# Reading a nanobody interface on a RelE/ParE toxin

The target is a type II toxin-antitoxin system RelE/ParE family toxin from Actinomycetes, possibly a single domain of it.

Target sequence: MALSFDPEAAERWKSLCASDKPYERAVRAAVGTVLRRLDQAPELHRVGAIQFGTTPTTWARTVDAGLGADWIVIWTTETEREIRILRIEPTPSL

Starting nanobody: QVQLAETGGGLVQPGGARTLSCAASESIDSMLLMGWYRQAPGKPRELVAEITPLGFTNYGDSLKGRFTISRDNAANTVNLQMNNLAPEDTALYYCNALADRRRRLYDYWGQGTQVTVSS

Folding the sequences together gives this model.
Amino acid sequence: MALSFDPEAAERWKSLCASDKPYERAVRAAVGTVLRRLDQAPELHRVGAIQFGTTPTTWARTVDAGLGADWIVIWTTETEREIRILRIEPTPSL
Amino acid sequence: QVQLAETGGGLVQPGGARTLSCAASESIDSMLLMGWYRQAPGKPRELVAEITPLGFTNYGDSLKGRFTISRDNAANTVNLQMNNLAPEDTALYYCNALADRRRRLYDYWGQGTQVTVSS
């Protein structure tokens, strides 16, 4: 198990996983695919990721939940093989 | 219009196992999400399991790891392996597919297959 979640991200993910709404089901399918990749191969987390110059460094991947790159998953690393999910949220306009 | 056809339902003894299969009229890789729901009489429909083309899975909370969803691309089916069945698993099981067509979400449902766990 490579993933840990900040409280806000955990709450969002639990809500998405429980929803019957078609759009939220599409969101969890897209986000879940990203999370699976991060969990299965944490040492490869940077491949295809957007790097932010924050302190500590954060990484992101946009996902298309039906509105074209309309959600984003944001993470940082705790150790070489441990990823902390910071945010799962809609992508800001523009 | 996507057509979904469920097979594999029927009568099963408690503790038994059963595999449900959902055949789709279009490639299962073209769906955002496919899965199984169930509905017992007088109860709301509930998620059993779902899977994406790249292998993300999500399971309903009440299944206690007894059910496994998988994809068979050669047969173009999404399959549900159910183990250690109990009377509370008695329900009509529906296949579902969620698709994105020109930025609109479409839900497709099969007619359902009955699973009955006798005491």
């Amino acid at each position: 198990m490579a993933l840990s979640f900040d409280p806000e991200a955990a709450e969002r993910w639990k809500s998405l996983c429980a929803s019957d709404k078609p759009y939220e089901r599409a969101v969890r399918a897209a986000v879940g695919t990203v999370l699976r990749r991060l969990d299965q191969a944490p040492e490869l987390h940077r491949v295809g990721a957007i790097q932010f110059g924050t302190t500590p460094t954060t990484w992101a991947r946009t996902v298309d939940a039906g509105l074209g790159a309309d959600w984003i998953v944001i993470w940082t690393t705790e150790t070489e093989r441990e990823i902390r999910i910071l945010r799962i949220e809609p992508t800001p306009s523009l | 219009q996507v057509q979904l056809a469920e097979t594999g339902g029927g009568l099963v003894q408690p503790g038994g196992a059963r595999t449900l299969s959902c055949a789709a009229s279009e490639s299962i890789d073209s769906m955002l999400l496919m899965g199984w729901y169930r509905q017992a009489p007088g109860k709301p429909r509930e998620l059993v399991a779902e899977i994406t083309p790249l292998g993300f899975t999500n399971y309903g909370d009440s299944l206690k790891g007894r059910f496994t969803i998988s994809r068979d691309n050669a047969a173009n089916t999404v399959n549900l392996q159910m183990n250690n069945l109990a009377p509370e698993d008695t329900a009509l099981y529906y296949c579902n597919a969620l698709a994105d067509r020109r930025r609109r979400l479409y839900d497709y449902w099969g007619q359902g297959t009955q699973v009955t766990v006798s005491s």

The site is mostly helical. On the target, Trp13 and Cys17 lie beside a stretch from Pro22 to Arg37, where small residues (Ala26, Ala29, Gly32) sit among positively charged ones (Arg25, Arg28, Arg36, Arg37). A target loop from Ala65 to Gly68 borders this surface.

Every swap is in the binder, numbered sequentially rather than by an antibody scheme. Each variant is built on the running best and compared with it, beginning with the starting nanobody. All structures and outcomes here are computed, not measured.

## 1. Positions 98 and 107

Swapping leucine 98 to phenylalanine and aspartate 107 to glutamate is predicted to destabilize the complex severely. In CDR3, Leu98 rests on target Arg25 and Ala26, while Asp107 forms a salt bridge with that arginine. Both replacements are larger and may crowd it, but the variant cannot be reliably placed on the target.

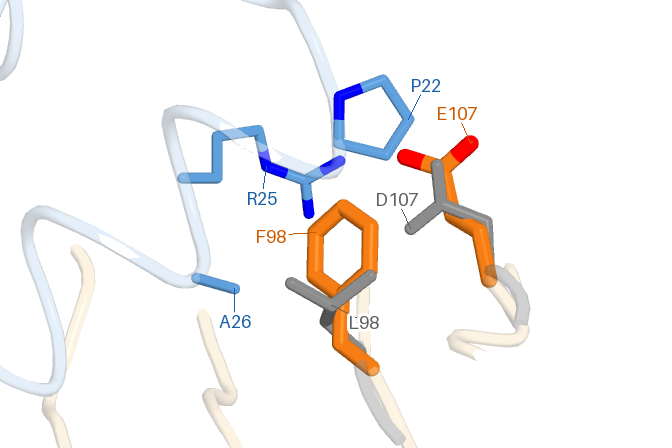
Leucine 98 to phenylalanine and aspartate 107 to glutamate, overlaid on the earlier pose near Pro22, Arg25 and Ala26, with old side chains gray, new ones orange and target residues blue. Each close-up shows one of several predicted models, with close polar atoms joined by dashes; the description keeps to bonds found in a majority of the models.

## 2. Positions 56 and 107

With phenylalanine 56 to leucine and aspartate 107 to glutamate, predicted affinity falls sharply. Phe56, in CDR2, covers target Trp13, Ala29 and Gly32, and leucine offers less surface. No dependable arrangement emerges, and Glu107 could equally be responsible.

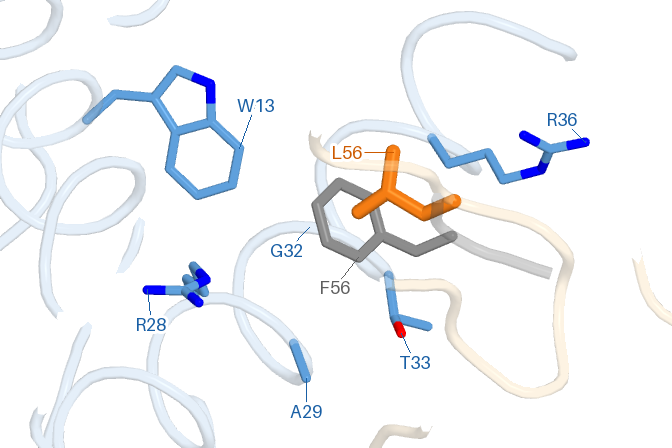
Phenylalanine 56 to leucine, near target Trp13, Ala29 and Gly32.

## 3. Position 100

Aspartate 100 to valine is disfavored by the calculation. This CDR3 residue goes from grazing target Gly66 to packing against it. Binder Leu32 gains target Ala26 and Ala29, while binder Leu105 trades Ala26 for Leu67. These contacts do not explain the decline.

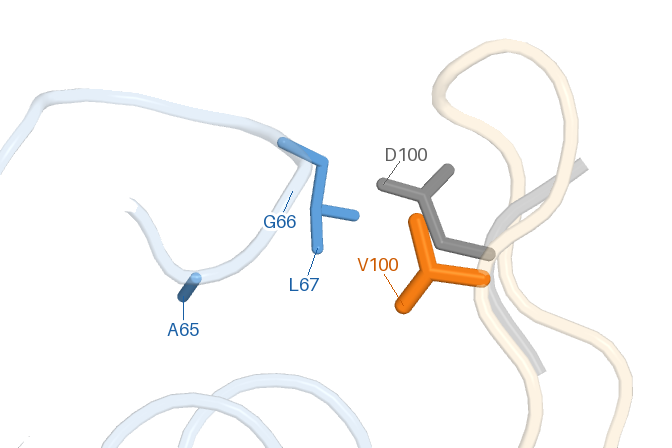
Aspartate 100 to valine, beside target Ala65, Gly66 and Leu67.

## 4. Position 33

Leucine 33 to alanine is predicted to be very harmful. Leu33, in CDR1, lies against target Arg25 and Ala29, and the trimmed variant has no clear docking position. A methyl group probably leaves this space unfilled.

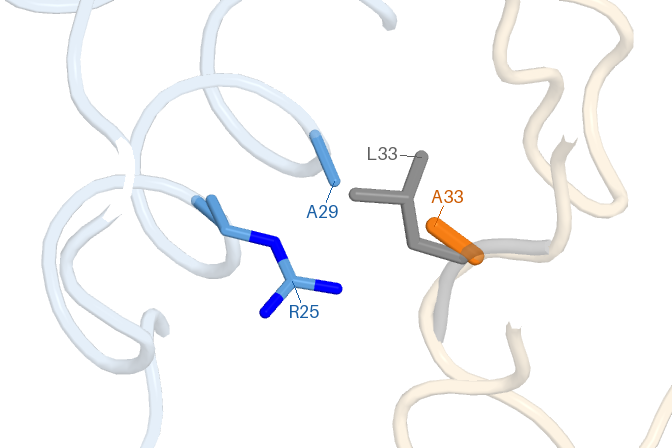
Leucine 33 to alanine, overlaid on the earlier pose by target Arg25 and Ala29.

## 5. Position 105

Changing leucine 105 to proline is predicted to weaken binding greatly. The CDR3 leucine touches target Pro22, Tyr23 and Ala26. Proline reaches less far and constrains the backbone, which may matter in this version of the loop, though the modelled placement is too uncertain to tell.

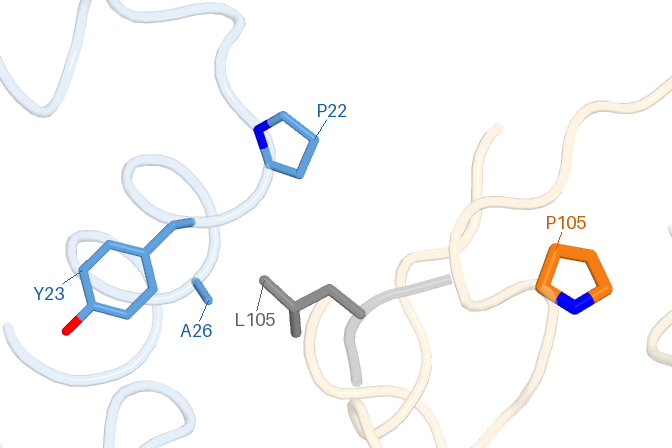
Leucine 105 to proline, overlaid on the earlier pose near target Pro22, Tyr23 and Ala26.

## 6. Positions 31, 54 and 105

Together, methionine 31 to isoleucine, leucine 54 to aspartate and leucine 105 to proline are predicted to stabilize the complex. Like the leucine, Asp54 in CDR2 touches target Thr33, but it adds salt bridges to Arg36 and Arg37 and a backbone hydrogen bond with Arg36. Position 31 makes no lasting contact either way. Pro105 keeps target Pro22 and Ala26 but loses Tyr23, and binder Arg103 pairs its backbone with that of target Leu67.

Charge matching plausibly offsets a proline that was costly alone, although Asp54 is not isolated. All three swaps enter the running best.

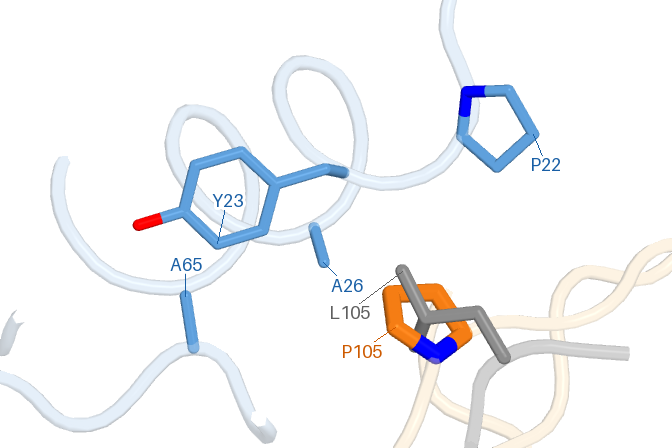
Leucine 105 to proline, with target Pro22, Tyr23, Ala26 and Ala65.

## 7. Position 100

On this background, aspartate 100 to valine is favored by the calculation and carried forward. The aspartate has no steady partner, whereas valine packs against target Gly66 and Leu67. Binder Leu32 again gains target Ala26 and Ala29, while the Arg103 backbone bond and some packing by binder Leu98 and Pro105 disappear. Valine's added reach to hydrophobic Leu67 may explain the contrast with variant 3: a swap's value depends on its neighbors.

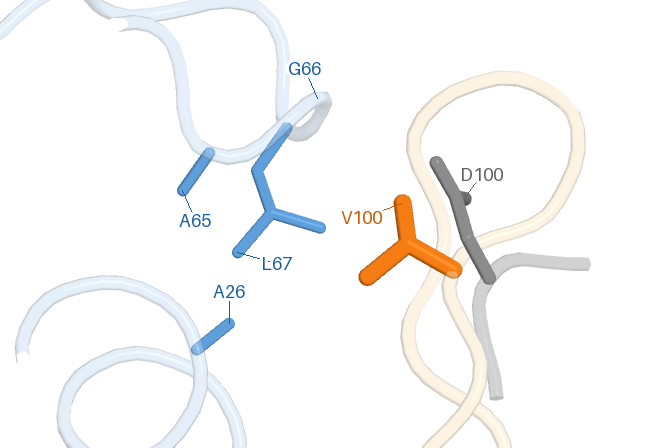
Aspartate 100 to valine, among target Ala26, Gly66 and Leu67.

## 8. Positions 33, 55 and 58

Predicted affinity falls steeply with leucine 33 to tryptophan, glycine 55 to tyrosine and asparagine 58 to phenylalanine. Beforehand, Leu33 meets target Arg25 and Ala29, Gly55 hydrogen-bonds through its backbone to target Arg36, and Asn58 bonds to the backbone of target Cys17. The variant finds no convincing fit, perhaps because the aromatic side chains need too much room.

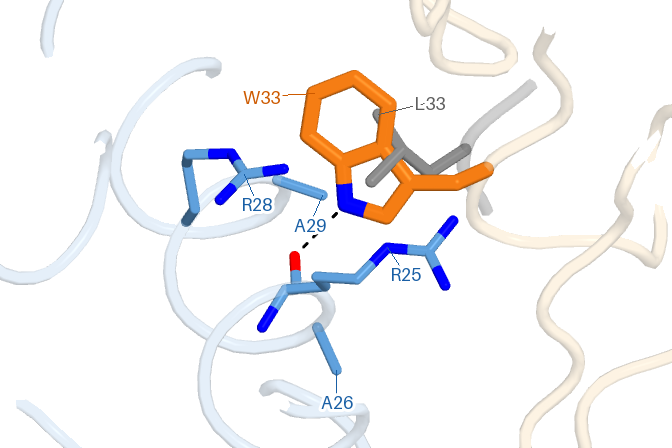
Leucine 33 to tryptophan, near target Arg25, Arg28 and Ala29.

## 9. Positions 32 and 56

Leucine 32 to asparagine with phenylalanine 56 to tryptophan is predicted to strengthen binding. Phe56 touches target Trp13 and Gly32; tryptophan extends this to Cys17, Arg28, Ala29 and Arg36. In CDR1, Asn32 gives up packing on target Ala26 and Ala29, only brushing Ala29 and Ala65, while binder Leu98 regains target Pro22. The broad indole ring is the likelier contributor, since tiny Gly32 leaves room on the target helix, but neither swap is tested alone. Both join the running best.

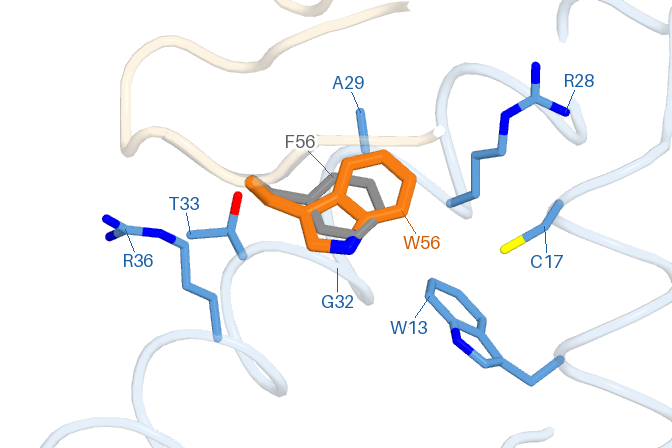
Phenylalanine 56 to tryptophan, amid target Trp13, Cys17, Arg28, Gly32 and Arg36.

## 10. Positions 33 and 96

The pair leucine 33 to isoleucine and asparagine 96 to phenylalanine is predicted to be harmful. Ile33 keeps target Ala29 but loses Arg25. In CDR3, Phe96 merely leans on the arginine that Asn96 hydrogen-bonded. The binder's framework Tyr37 also switches its hydrogen bond from Arg25 to target Asp20. Stripping partners from Arg25 is a likely cost.

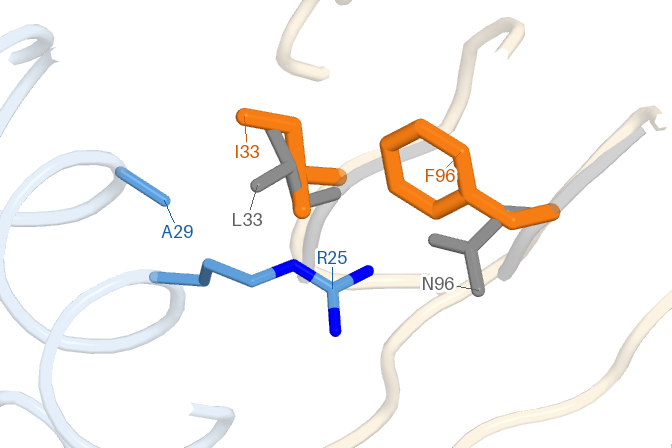
Leucine 33 to isoleucine and asparagine 96 to phenylalanine, by target Arg25 and Ala29.

## 11. Positions 54 and 56

Reverting aspartate 54 to leucine and tryptophan 56 to phenylalanine is predicted to weaken binding. The salt bridges to target Arg36 and Arg37 vanish, and the ring's footprint shrinks to Trp13 and Gly32. Binder Arg103 gains a salt bridge to target Asp64 and a hydrogen bond to the Gly68 backbone, apparently too little to compensate. This supports Asp54 and Trp56 as a pair.

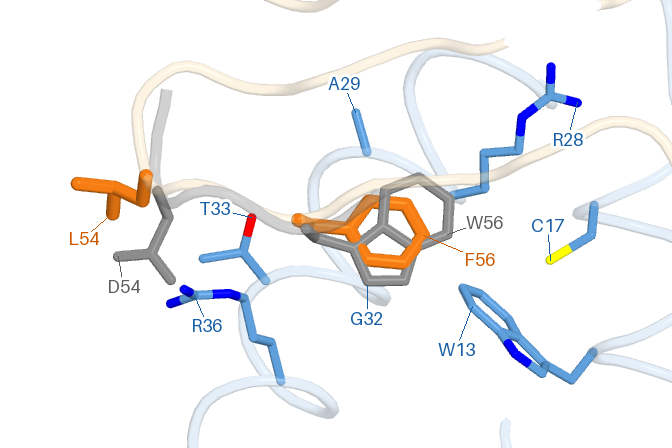
Tryptophan 56 to phenylalanine and aspartate 54 to leucine, near target Trp13, Gly32, Thr33 and Arg36.

## 12. Position 32

Asparagine 32 to histidine is predicted to be harmless but brings no gain, so asparagine stays. Histidine skims target Ala29 and no longer Ala65, and binder Asp54 loses its packing on target Arg37. Position 32 seems peripheral here.

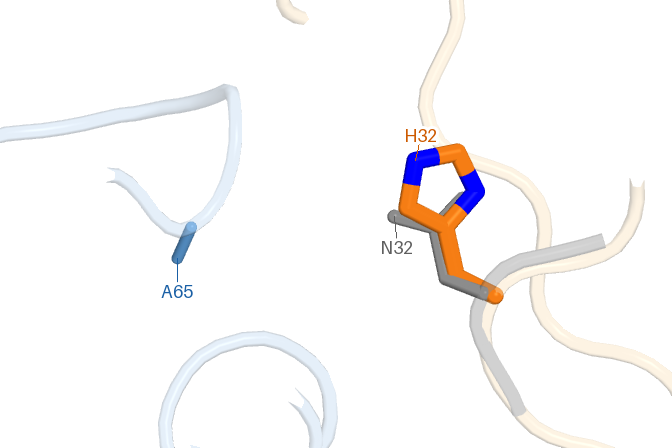
Asparagine 32 to histidine, near target Ala65.

## 13. Positions 33, 50 and 54

Combining leucine 33 to tryptophan, glutamate 50 to tyrosine and aspartate 54 to glutamate is strongly disfavored by the calculation. Tyrosine cannot reproduce the salt bridge from CDR2's Glu50 to target Arg28, tryptophan may crowd target Arg25, and Glu54 keeps its charge but changes its reach. With the pose unresolved, these remain guesses.

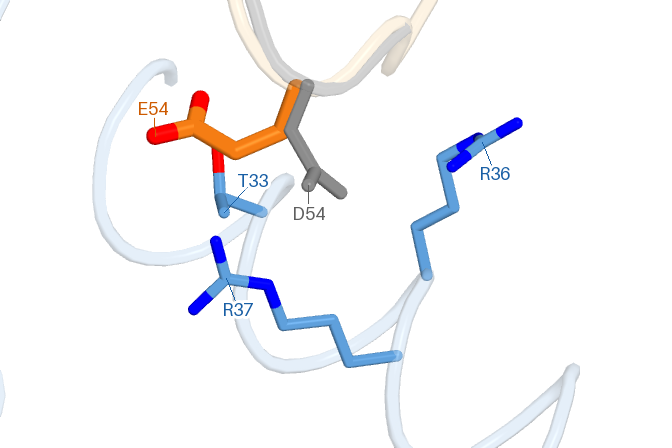
Aspartate 54 to glutamate, overlaid on the earlier pose near target Thr33, Arg36 and Arg37.

## 14. Positions 32, 50 and 98

Asparagine 32 to serine, glutamate 50 to aspartate and leucine 98 to histidine are predicted to destabilize the complex greatly. No reliable pose results. Asn32 contributes little contact, so suspicion falls on shortening target Arg28's partner, or on making Leu98's packing against target Pro22, Arg25 and Ala26 more polar.

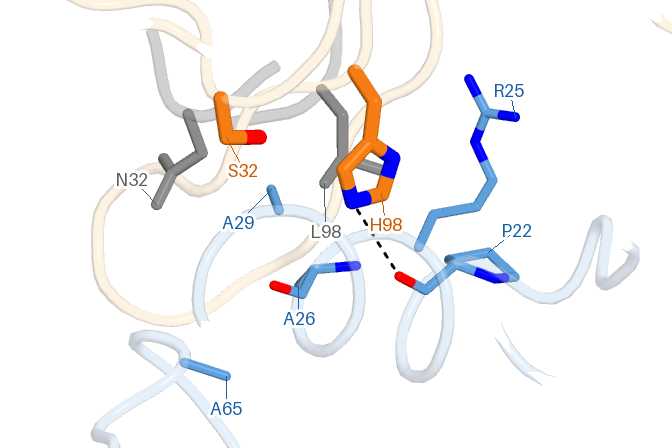
Leucine 98 to histidine and asparagine 32 to serine, near target Pro22, Arg25, Ala26 and Ala65.

## 15. Positions 52 and 58

After threonine 52 to isoleucine and asparagine 58 to arginine, both in CDR2, predicted affinity falls a long way. Ile52 keeps target Ala29 and adds Thr33. Arg58 preserves the contacts with target Cys17 but brings positive charge close to Arg28, suggesting repulsion. Binder Tyr37 also loses its bond to target Arg25, and binder Asp54 its salt bridge to target Arg36.

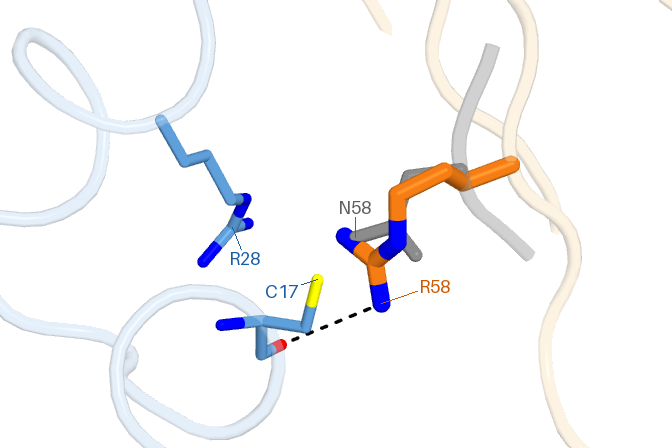
Asparagine 58 to arginine, beside target Cys17 and Arg28.

## 16. Position 98

Leucine 98 to proline is predicted to weaken binding substantially. Proline retains target Arg25 but loses Pro22 and Ala26. Farther away, binder Asp54 loses its salt bridge to target Arg36, and binder Trp56 leaves target Ala29. Leucine may therefore help seat the whole nanobody.

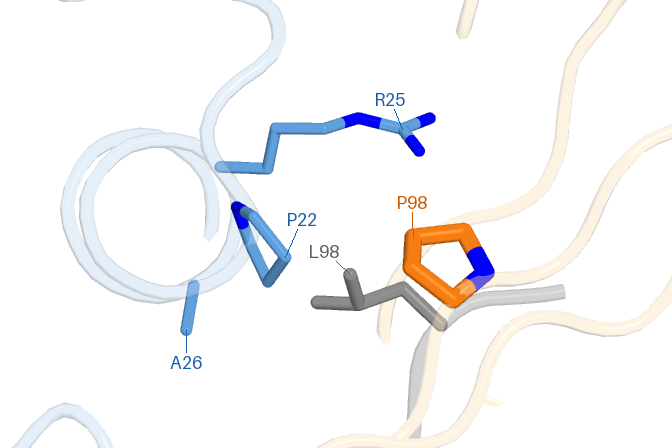
Leucine 98 to proline, facing target Pro22, Arg25 and Ala26.

## 17. Positions 58, 98 and 105

The calculation heavily disfavors asparagine 58 to isoleucine, leucine 98 to arginine and proline 105 to methionine together. Isoleucine's side chain cannot hydrogen-bond to target Cys17, Arg98 would face the like-charged target Arg25, and methionine replaces a compact contact with target Pro22 and Leu67. The placement is uncertain, leaving the cause open.

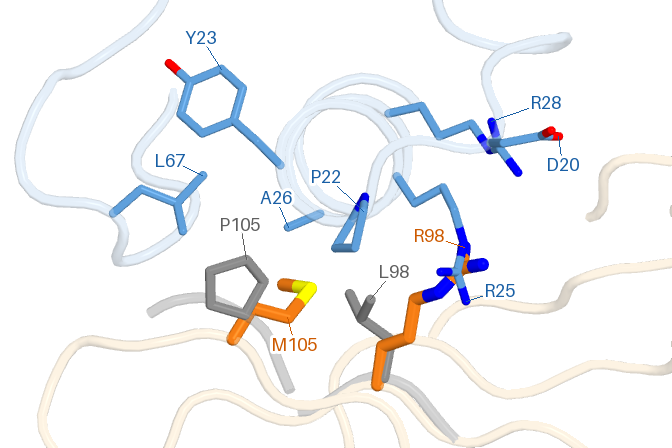
Proline 105 to methionine and leucine 98 to arginine, overlaid on the earlier pose near target Pro22, Arg25 and Leu67.

## 18. Positions 50, 56 and 98

Glutamate 50 to aspartate, tryptophan 56 to tyrosine and leucine 98 to phenylalanine are predicted to be highly harmful. Asp50 and Phe98 keep their predecessors' partners. Tyr56 gains target Leu35 but loses Cys17, Arg28 and Ala29. Target Arg36 also loses its salt bridge to binder Asp54 and hydrogen bond to binder Gly55. A disturbed CDR2 is plausible, though no single swap can be blamed.

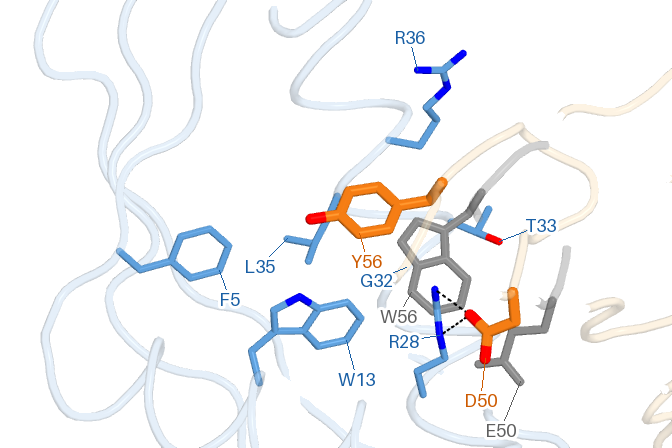
Tryptophan 56 to tyrosine and glutamate 50 to aspartate, near target Trp13, Arg28, Leu35 and Arg36.

## 19. Position 33

Leucine 33 to methionine leaves predicted affinity essentially unchanged, and leucine is kept. Methionine packs against the same target Arg25 and Ala29, suggesting that a flexible hydrophobic side chain of similar size suffices.

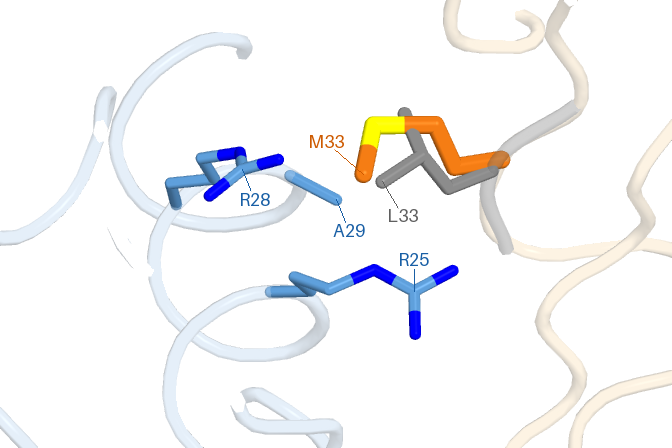
Leucine 33 to methionine, by target Arg25, Arg28 and Ala29.

## The final design

Variant 9 is the overall best, with a confidently modelled interface and much stronger predicted binding than the start. It carries Ile31, Asn32, Asp54, Trp56, Val100 and Pro105.

Final sequence: QVQLAETGGGLVQPGGARTLSCAASESIDSINLMGWYRQAPGKPRELVAEITPDGWTNYGDSLKGRFTISRDNAANTVNLQMNNLAPEDTALYYCNALAVRRRRPYDYWGQGTQVTVSS

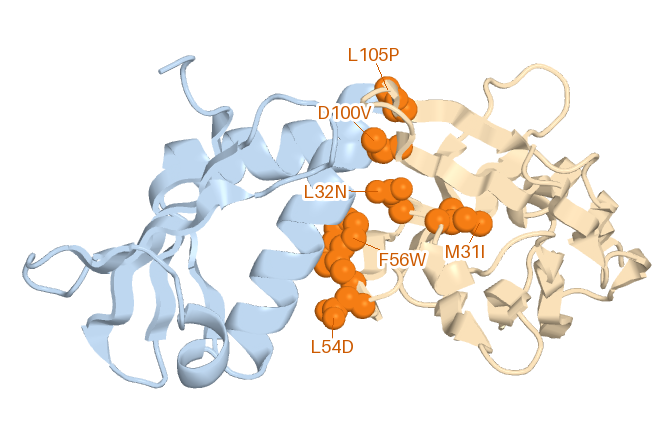
The final complex, with the target pale blue, the binder pale orange and side chains that differ from the start as orange spheres.

## What this target wants

The predictions favor acidic and polar partners for the target's arginines. Binder Asp54 meets Arg36 and Arg37, Glu50 meets Arg28, and Tyr37, Asn96 and Asp107 surround Arg25. Binder Gly55 and Asn58 add hydrogen bonds to target Arg36 and Cys17.

For packing, they favor a broad tryptophan at binder position 56, leucine or methionine at 33, and leucine at 98. Valine at 100, against the target loop, is favored only once Ile31, Asp54 and Pro105 are present, and Pro105 is disfavored alone. Binder position 32 accepts asparagine or histidine.

The clearest swaps to avoid are alanine at 33 and proline at 98. On evidence from combined swaps only, the predictions also argue against aromatic bulk at 33, 55, 96 or 98, altered acids at 50 or 107, and positive charge at 58 or 98 facing the target's arginines.